The target was the esterase YqiA from Helicobacter. Its binding site combined a helix, the loop leading into it and a neighbouring stretch of strands, and the starting design was a 64-residue minibinder.

Target sequence: MLLYLHGFRSVGLCYKGSLIASFAPNALTPNLPYVPDLAIELIENLIEKYQKTQKICLVGSSLGGYYATFLAEKYQLKAVLINPVINAYQTLLPAIGKVSVPYNGENFIWTLDLVWSLKKYYVEAINPSLYCVLLQKGDRILDYRVAAQKFKDSKLVIQEGGSHHFDHFLSQKDLLLSWDS

Starting binder sequence: MIKVIEVGGFKLIYSKKNVALEAPEKNYDKALEYYKKNRDKFPEVVREYFEKFEKYVKELKKRR

Predicted starting complex, target first:
Amino acid sequence: MLLYLHGFRSVGLCYKGSLIASFAPNALTPNLPYVPDLAIELIENLIEKYQKTQKICLVGSSLGGYYATFLAEKYQLKAVLINPVINAYQTLLPAIGKVSVPYNGENFIWTLDLVWSLKKYYVEAINPSLYCVLLQKGDRILDYRVAAQKFKDSKLVIQEGGSHHFDHFLSQKDLLLSWDS
Amino acid sequence: MIKVIEVGGFKLIYSKKNVALEAPEKNYDKALEYYKKNRDKFPEVVREYFEKFEKYVKELKKRR
């Protein structure tokens, strides 16, 4: 069962999540709260509920990839990471202030305390066998080389061009369906 | 257990430990009114959050 973890300012049924839901009807694509500790709590509840009866493969995009790394290590789950955030504290610091979510018009306040709360989910030493990492060099939000170095011993799929949203994501369908096979 | 309340153009998500409030600025007073009306039904973490949030809203209004 695929469990999709969306990124900052996104929702579960956005570009990638909607595609996953269409080709994997039993996939979970939750809307994650913007508060990191609450997002982790929500995802942990889903993992603990469904792992009793199903194998779970995490699929994390951007900030969701940062969460997926922490949870993959904690629960010993395989994960597919899509243009993942690595140094979340540094990456999300400039976003402090009023934040709007384009897809639903909702607003929240991103604070320094919330940025600091991300630090406890950083994984220094990863188990490389858990991860398949999908990177597009054209990502203008994140430098793909940071993730490539962090996961250098994992399965890396690095594409020329593309974007932060991961262009042509549907081409990865078979990989996503087979990673935890 | 995570609880979700979506009322009057705001969303409140909370557990025993954590609180998230999603609201546009125009609905801050509506969120405060809802909290005050239902204060006794909320755990301490929600009460602490709204005490800080109320102070923030008052400061925001002074700057207008």

All structures and binding outcomes here were computed, and none was checked by experiment.

In the starting model, binder Ile2, Ile13, Ser15 and Asn18 met the target helix around Leu38 and Glu41. The binder's third strand, Ala20 to Glu22, ran past target Tyr34, and the following loop reached target Asn107 and Lys98. Each variant carried one swap and was compared with the parent sequence, meaning the best design up to that point.

## Variant 1: Tyr56

Swapping binder tyrosine 56 to phenylalanine decreased predicted affinity relative to the parent sequence. Either ring, projecting from the second helix, rested against target Ile109. Elsewhere, binder Glu22 stopped touching target Glu106, and binder Glu6 no longer sat near that like charge. These mixed changes did not clearly explain the loss.

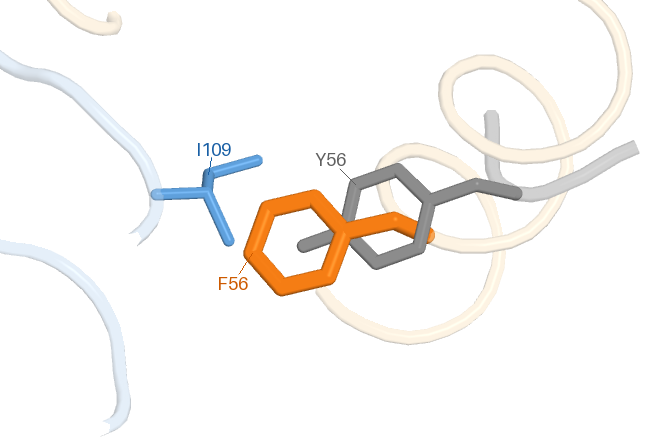
Binder tyrosine 56 (gray) to phenylalanine (orange), with target Ile109 (blue). Only one of the repeated predictions is pictured each time, with dashes for its possible hydrogen bonds; a bond that most other predictions lack is treated as absent in the text.

## Variant 2: Asn18

Following the swap of asparagine 18 to methionine, the complex was predicted to be far less stable. This binder loop residue had lain against target Asp37 and Leu38, and with methionine the binder could not be placed reliably. A short, polar side chain may suit this partly acidic spot better than a long, greasy one.

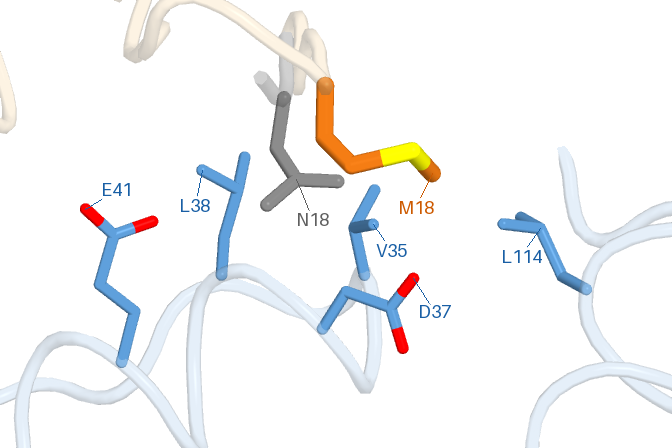
Asparagine 18 to methionine, with target Val35, Asp37, Leu38, Glu41 and Leu114.

## Variant 3: Ala23

The computed effect of alanine 23 to valine on binding was positive, and this variant became the parent sequence. Both residues, in the loop after the binder's third strand, made a backbone-to-backbone hydrogen bond with target Asn107. Branched valine favors an extended backbone and may have steadied that pairing. Binder Glu6 also ceased to lie near target Glu106, though that had happened in the first variant without a gain.

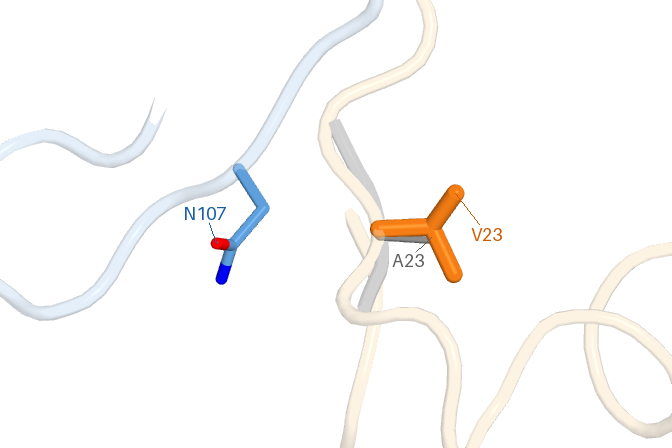
Alanine 23 to valine, with target Asn107.

## Variant 4: Tyr56

Tyrosine 56 to phenylalanine, now made alongside binder Val23, left predicted affinity about flat and was not kept. Both rings again touched target Ile109, so that contact did not need the hydroxyl. The same swap had been costly earlier, a reminder that an outcome can depend on the surrounding sequence.

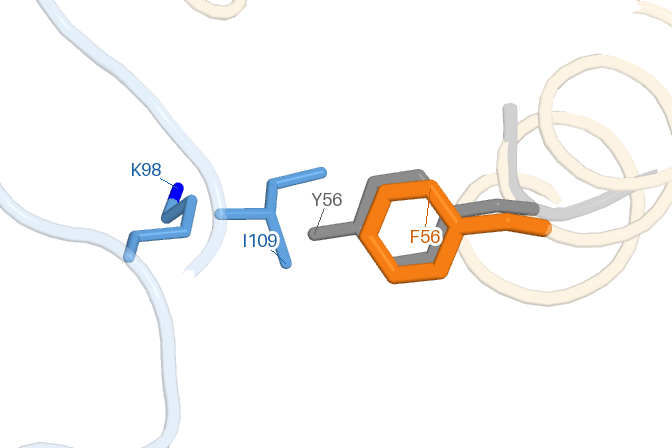
Tyrosine 56 to phenylalanine, with target Lys98 and Ile109.

## Variant 5: Lys11

With lysine 11 changed to glutamine, the binder was modelled as a much looser partner. In the parent sequence, this second-strand lysine formed a salt bridge with target Glu106. Neutral glutamine only grazed that residue, suggesting that the positive charge mattered and polarity alone could not replace it.

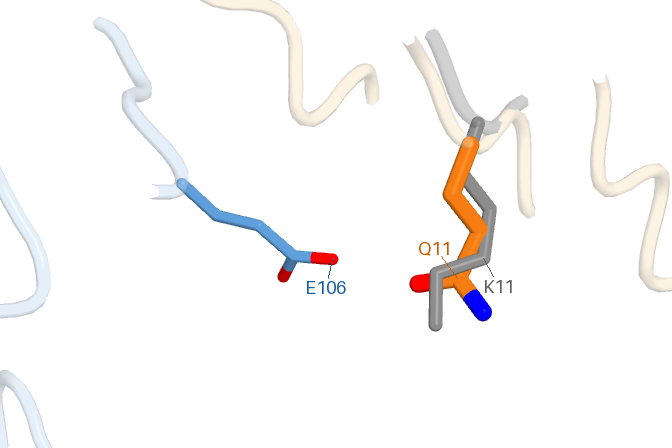
Lysine 11 to glutamine, with target Glu106.

## Variant 6: Leu21

For leucine 21 to tryptophan, binding was expected to be far weaker than the parent sequence's. The leucine, in the binder's third strand, had hydrogen-bonded through its backbone to target Tyr34. The variant yielded no trustworthy bound arrangement. Tryptophan offers the same backbone groups, so its bulk may have kept the strand from seating.

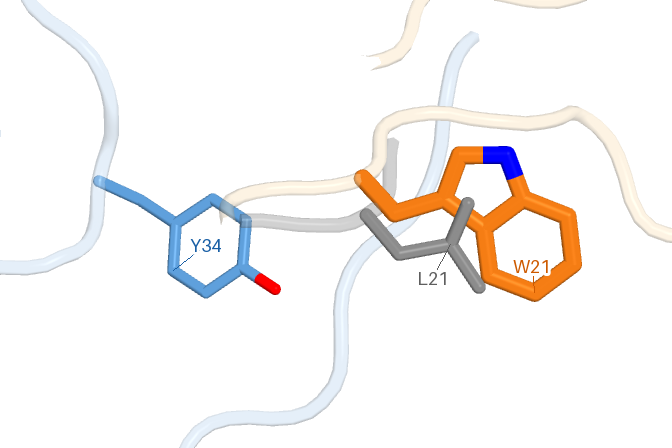
Leucine 21 to tryptophan, with target Tyr34.

## Variant 7: Ser15

Swapping binder serine 15 to lysine sharply decreased predicted affinity. The loop serine's hydrogen bond to target Glu41 gave way to packing and a salt bridge, and binder Asn18 gained contact with target Val35. However, binder Ile2 lost target Leu38, and binder Lys11 lost its bridge to target Glu106. Fitting in the longer side chain apparently cost more across the interface than it earned locally.

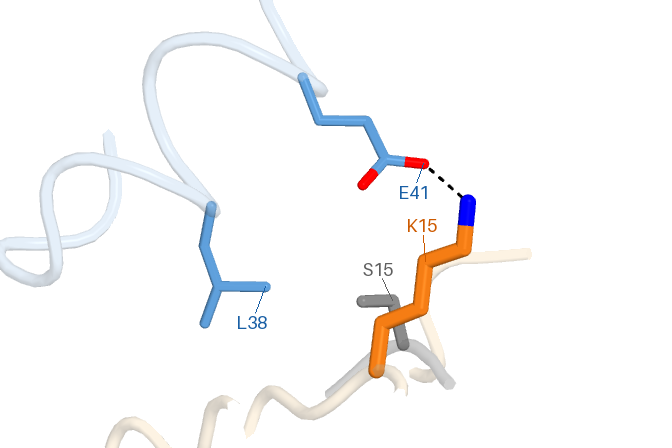
Serine 15 to lysine, with target Leu38 and Glu41.

## Variant 8: Glu22

After glutamate 22 to arginine, the modelled complex was much less stable. This third-strand position still touched target Tyr34 and Glu106, and no longer put a negative charge beside the latter. Yet binder Lys11 lost its salt bridge, and binder Ile2 and Ile13 both came off target Leu38. Arginine may have competed with Lys11 and shifted the binder.

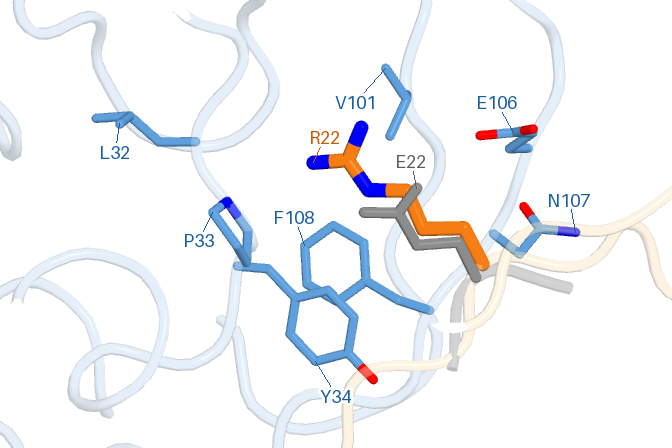
Glutamate 22 to arginine, with target residues including Tyr34, Glu106 and Phe108.

## Variant 9: Arg64

The predicted effect of arginine 64 to glutamine on binding was roughly neutral, and the parent sequence stayed. The binder's last residue had placed a positive charge near target Lys98, whereas glutamine made no lasting contact. Repulsion at a presumably mobile chain end may have cost little to begin with.

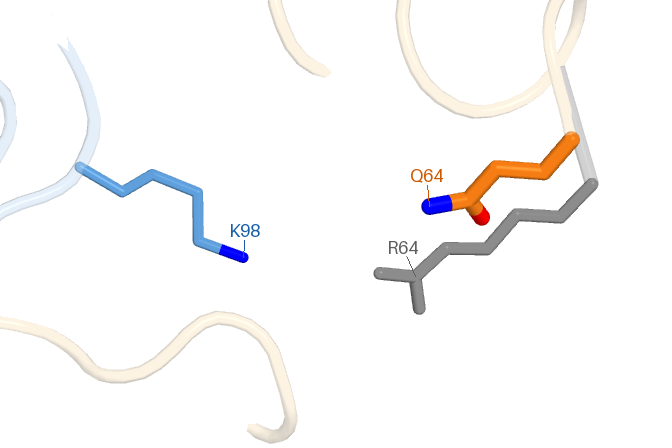
Arginine 64 to glutamine, with target Lys98.

## Variant 10: Leu21

Leucine 21 to phenylalanine sent computed affinity down. The binder's backbone hydrogen bond to target Tyr34 survived, so the contacts did not explain the drop. Together with the larger loss for tryptophan, it suggested that aromatic bulk fitted this strand position poorly.

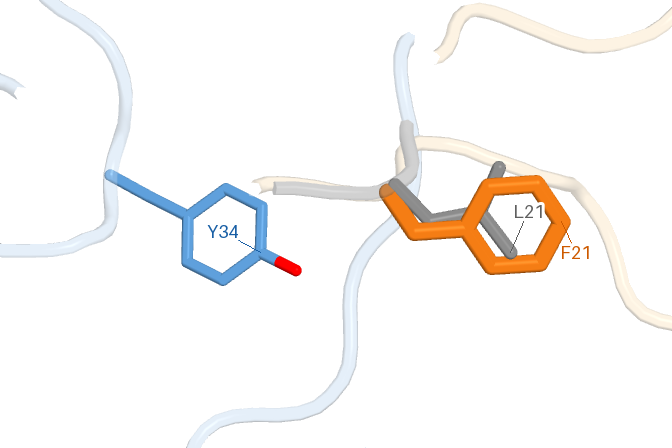
Leucine 21 to phenylalanine, with target Tyr34.

## Variant 11: Ala20

Changing alanine 20 to leucine made the binder a far looser partner in the prediction. The alanine's methyl group, on the third strand, had nestled against target Tyr34 and Val35. With leucine no dependable binding position emerged, probably because there was little room against the target loop.

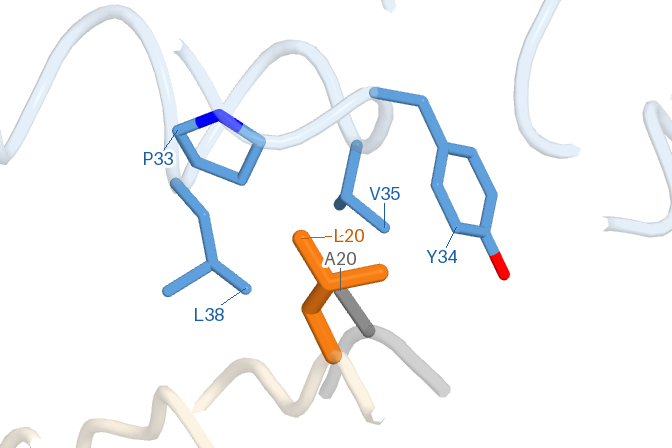
Alanine 20 to leucine, with target Pro33, Tyr34, Val35 and Leu38.

## Variant 12: Lys11

For lysine 11 to glutamate, expected binding was much weaker than the parent sequence's. The swap replaced the binder's salt-bridge partner for target Glu106 with a like charge, and the docking became uncertain. As with glutamine, the result pointed to a need for positive charge here.

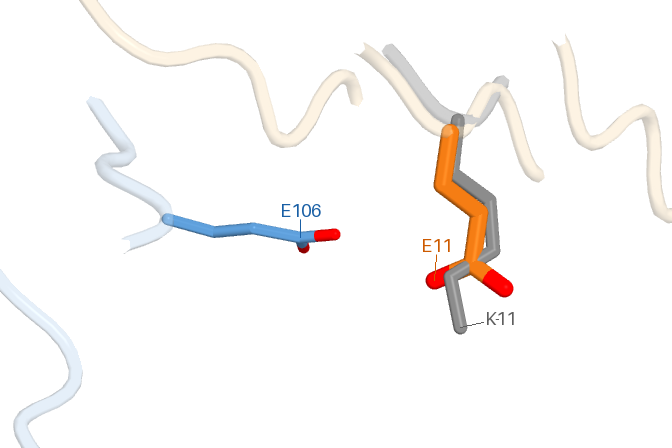
Lysine 11 to glutamate, with target Glu106.

## Variant 13: Ala20

Swapping binder alanine 20 to isoleucine greatly decreased predicted affinity. Where alanine had fitted against target Tyr34 and Val35, isoleucine gave no convincing complex. Two differently shaped hydrophobic residues had now fared alike, which implicated size.

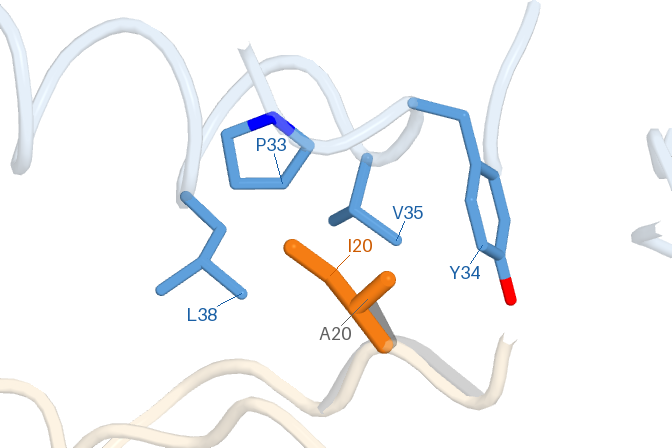
Alanine 20 to isoleucine, laid onto the earlier design's pose, with target Pro33, Tyr34, Val35 and Leu38.

## Variant 14: Glu22

Following glutamate 22 to leucine, the complex was predicted to be more stable, and this variant became the parent sequence. Leucine kept the third strand's contacts with target Tyr34 and Glu106, removed this position's like-charge pairing and reached target Phe108. Arginine had also removed the negative charge, so the gain probably owed something to placing a neutral, hydrophobic group by the aromatic rings while sparing binder Lys11's salt bridge.

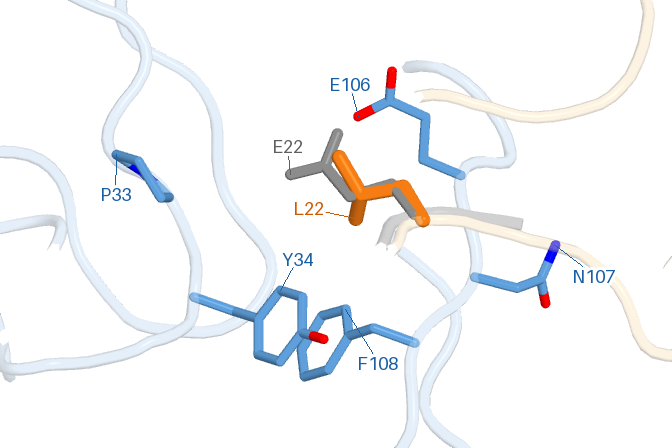
Glutamate 22 to leucine, with target Pro33, Tyr34, Glu106, Asn107 and Phe108.

## Variant 15: Pro24

The modelled effect of proline 24 to alanine on binding was about neutral, and proline was retained. Either residue in this binder loop leaned on target Asn107, so the rigid ring seemed unnecessary for that contact.

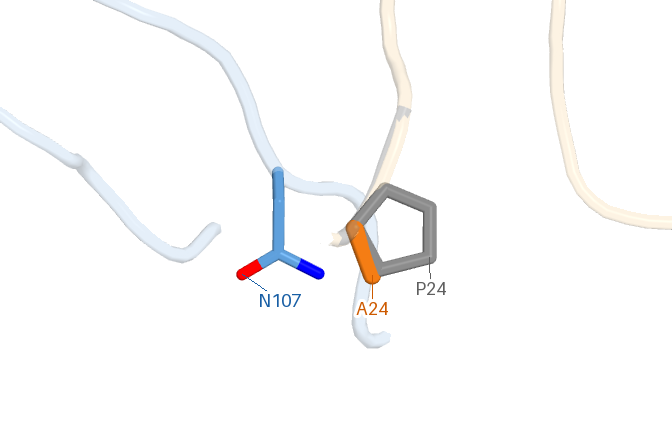
Proline 24 to alanine, with target Asn107.

## Variant 16: Tyr49

Tyrosine 49 to phenylalanine left computed affinity essentially flat and was not adopted. The tyrosine, in the binder's second helix, had only brushed target Tyr34, and phenylalanine made no consistent contact. There was apparently little to lose.

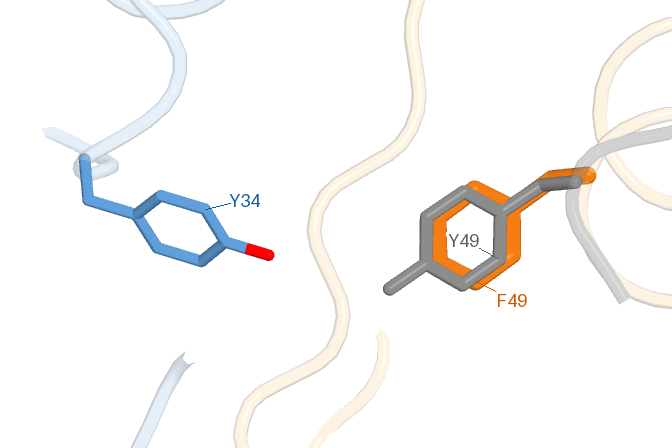
Tyrosine 49 to phenylalanine, with target Tyr34.

## The resulting design

The best design carried two swaps, alanine 23 to valine and glutamate 22 to leucine. Its predicted binding was far better than the starting design's, and its interface was modelled with confidence.

Final binder sequence: MIKVIEVGGFKLIYSKKNVALLVPEKNYDKALEYYKKNRDKFPEVVREYFEKFEKYVKELKKRR

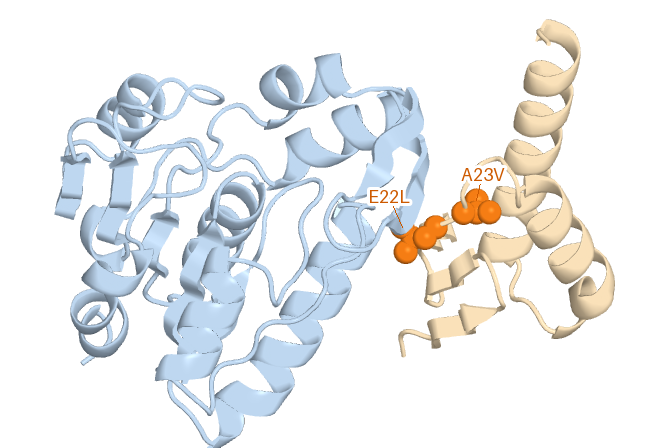
The whole final complex, with the target pale blue, the binder pale orange and the side chains that differ from the start as orange spheres.

## What this target wants

The predictions favored a binder whose third strand and following loop lay closely along the target, with backbone hydrogen bonds to target Tyr34 and Asn107. On the binder, that meant a small alanine at 20, leucine rather than an aromatic ring at 21, a hydrophobic leucine at 22 and valine at 23. They also favored a positive charge at binder position 11, facing target Glu106.

Against the target helix, the preferred binder residues were the short, polar Ser15 and Asn18, both hydrogen-bonded to target Glu41 in the final model. Binder Ile2 and Ile13 covered target Leu38, and binder Glu25 paired with target Lys98, although these three were never varied. Binder positions 24, 49 and 64 tolerated the swaps tried, while phenylalanine at 56 was neutral at best.

The predictions argued against extra bulk at binder positions 20 and 21, methionine at 18, and removing or reversing the charge at 11. They also disfavored long, positive side chains at 15 and 22, where an appealing local charge match came with lost contacts elsewhere.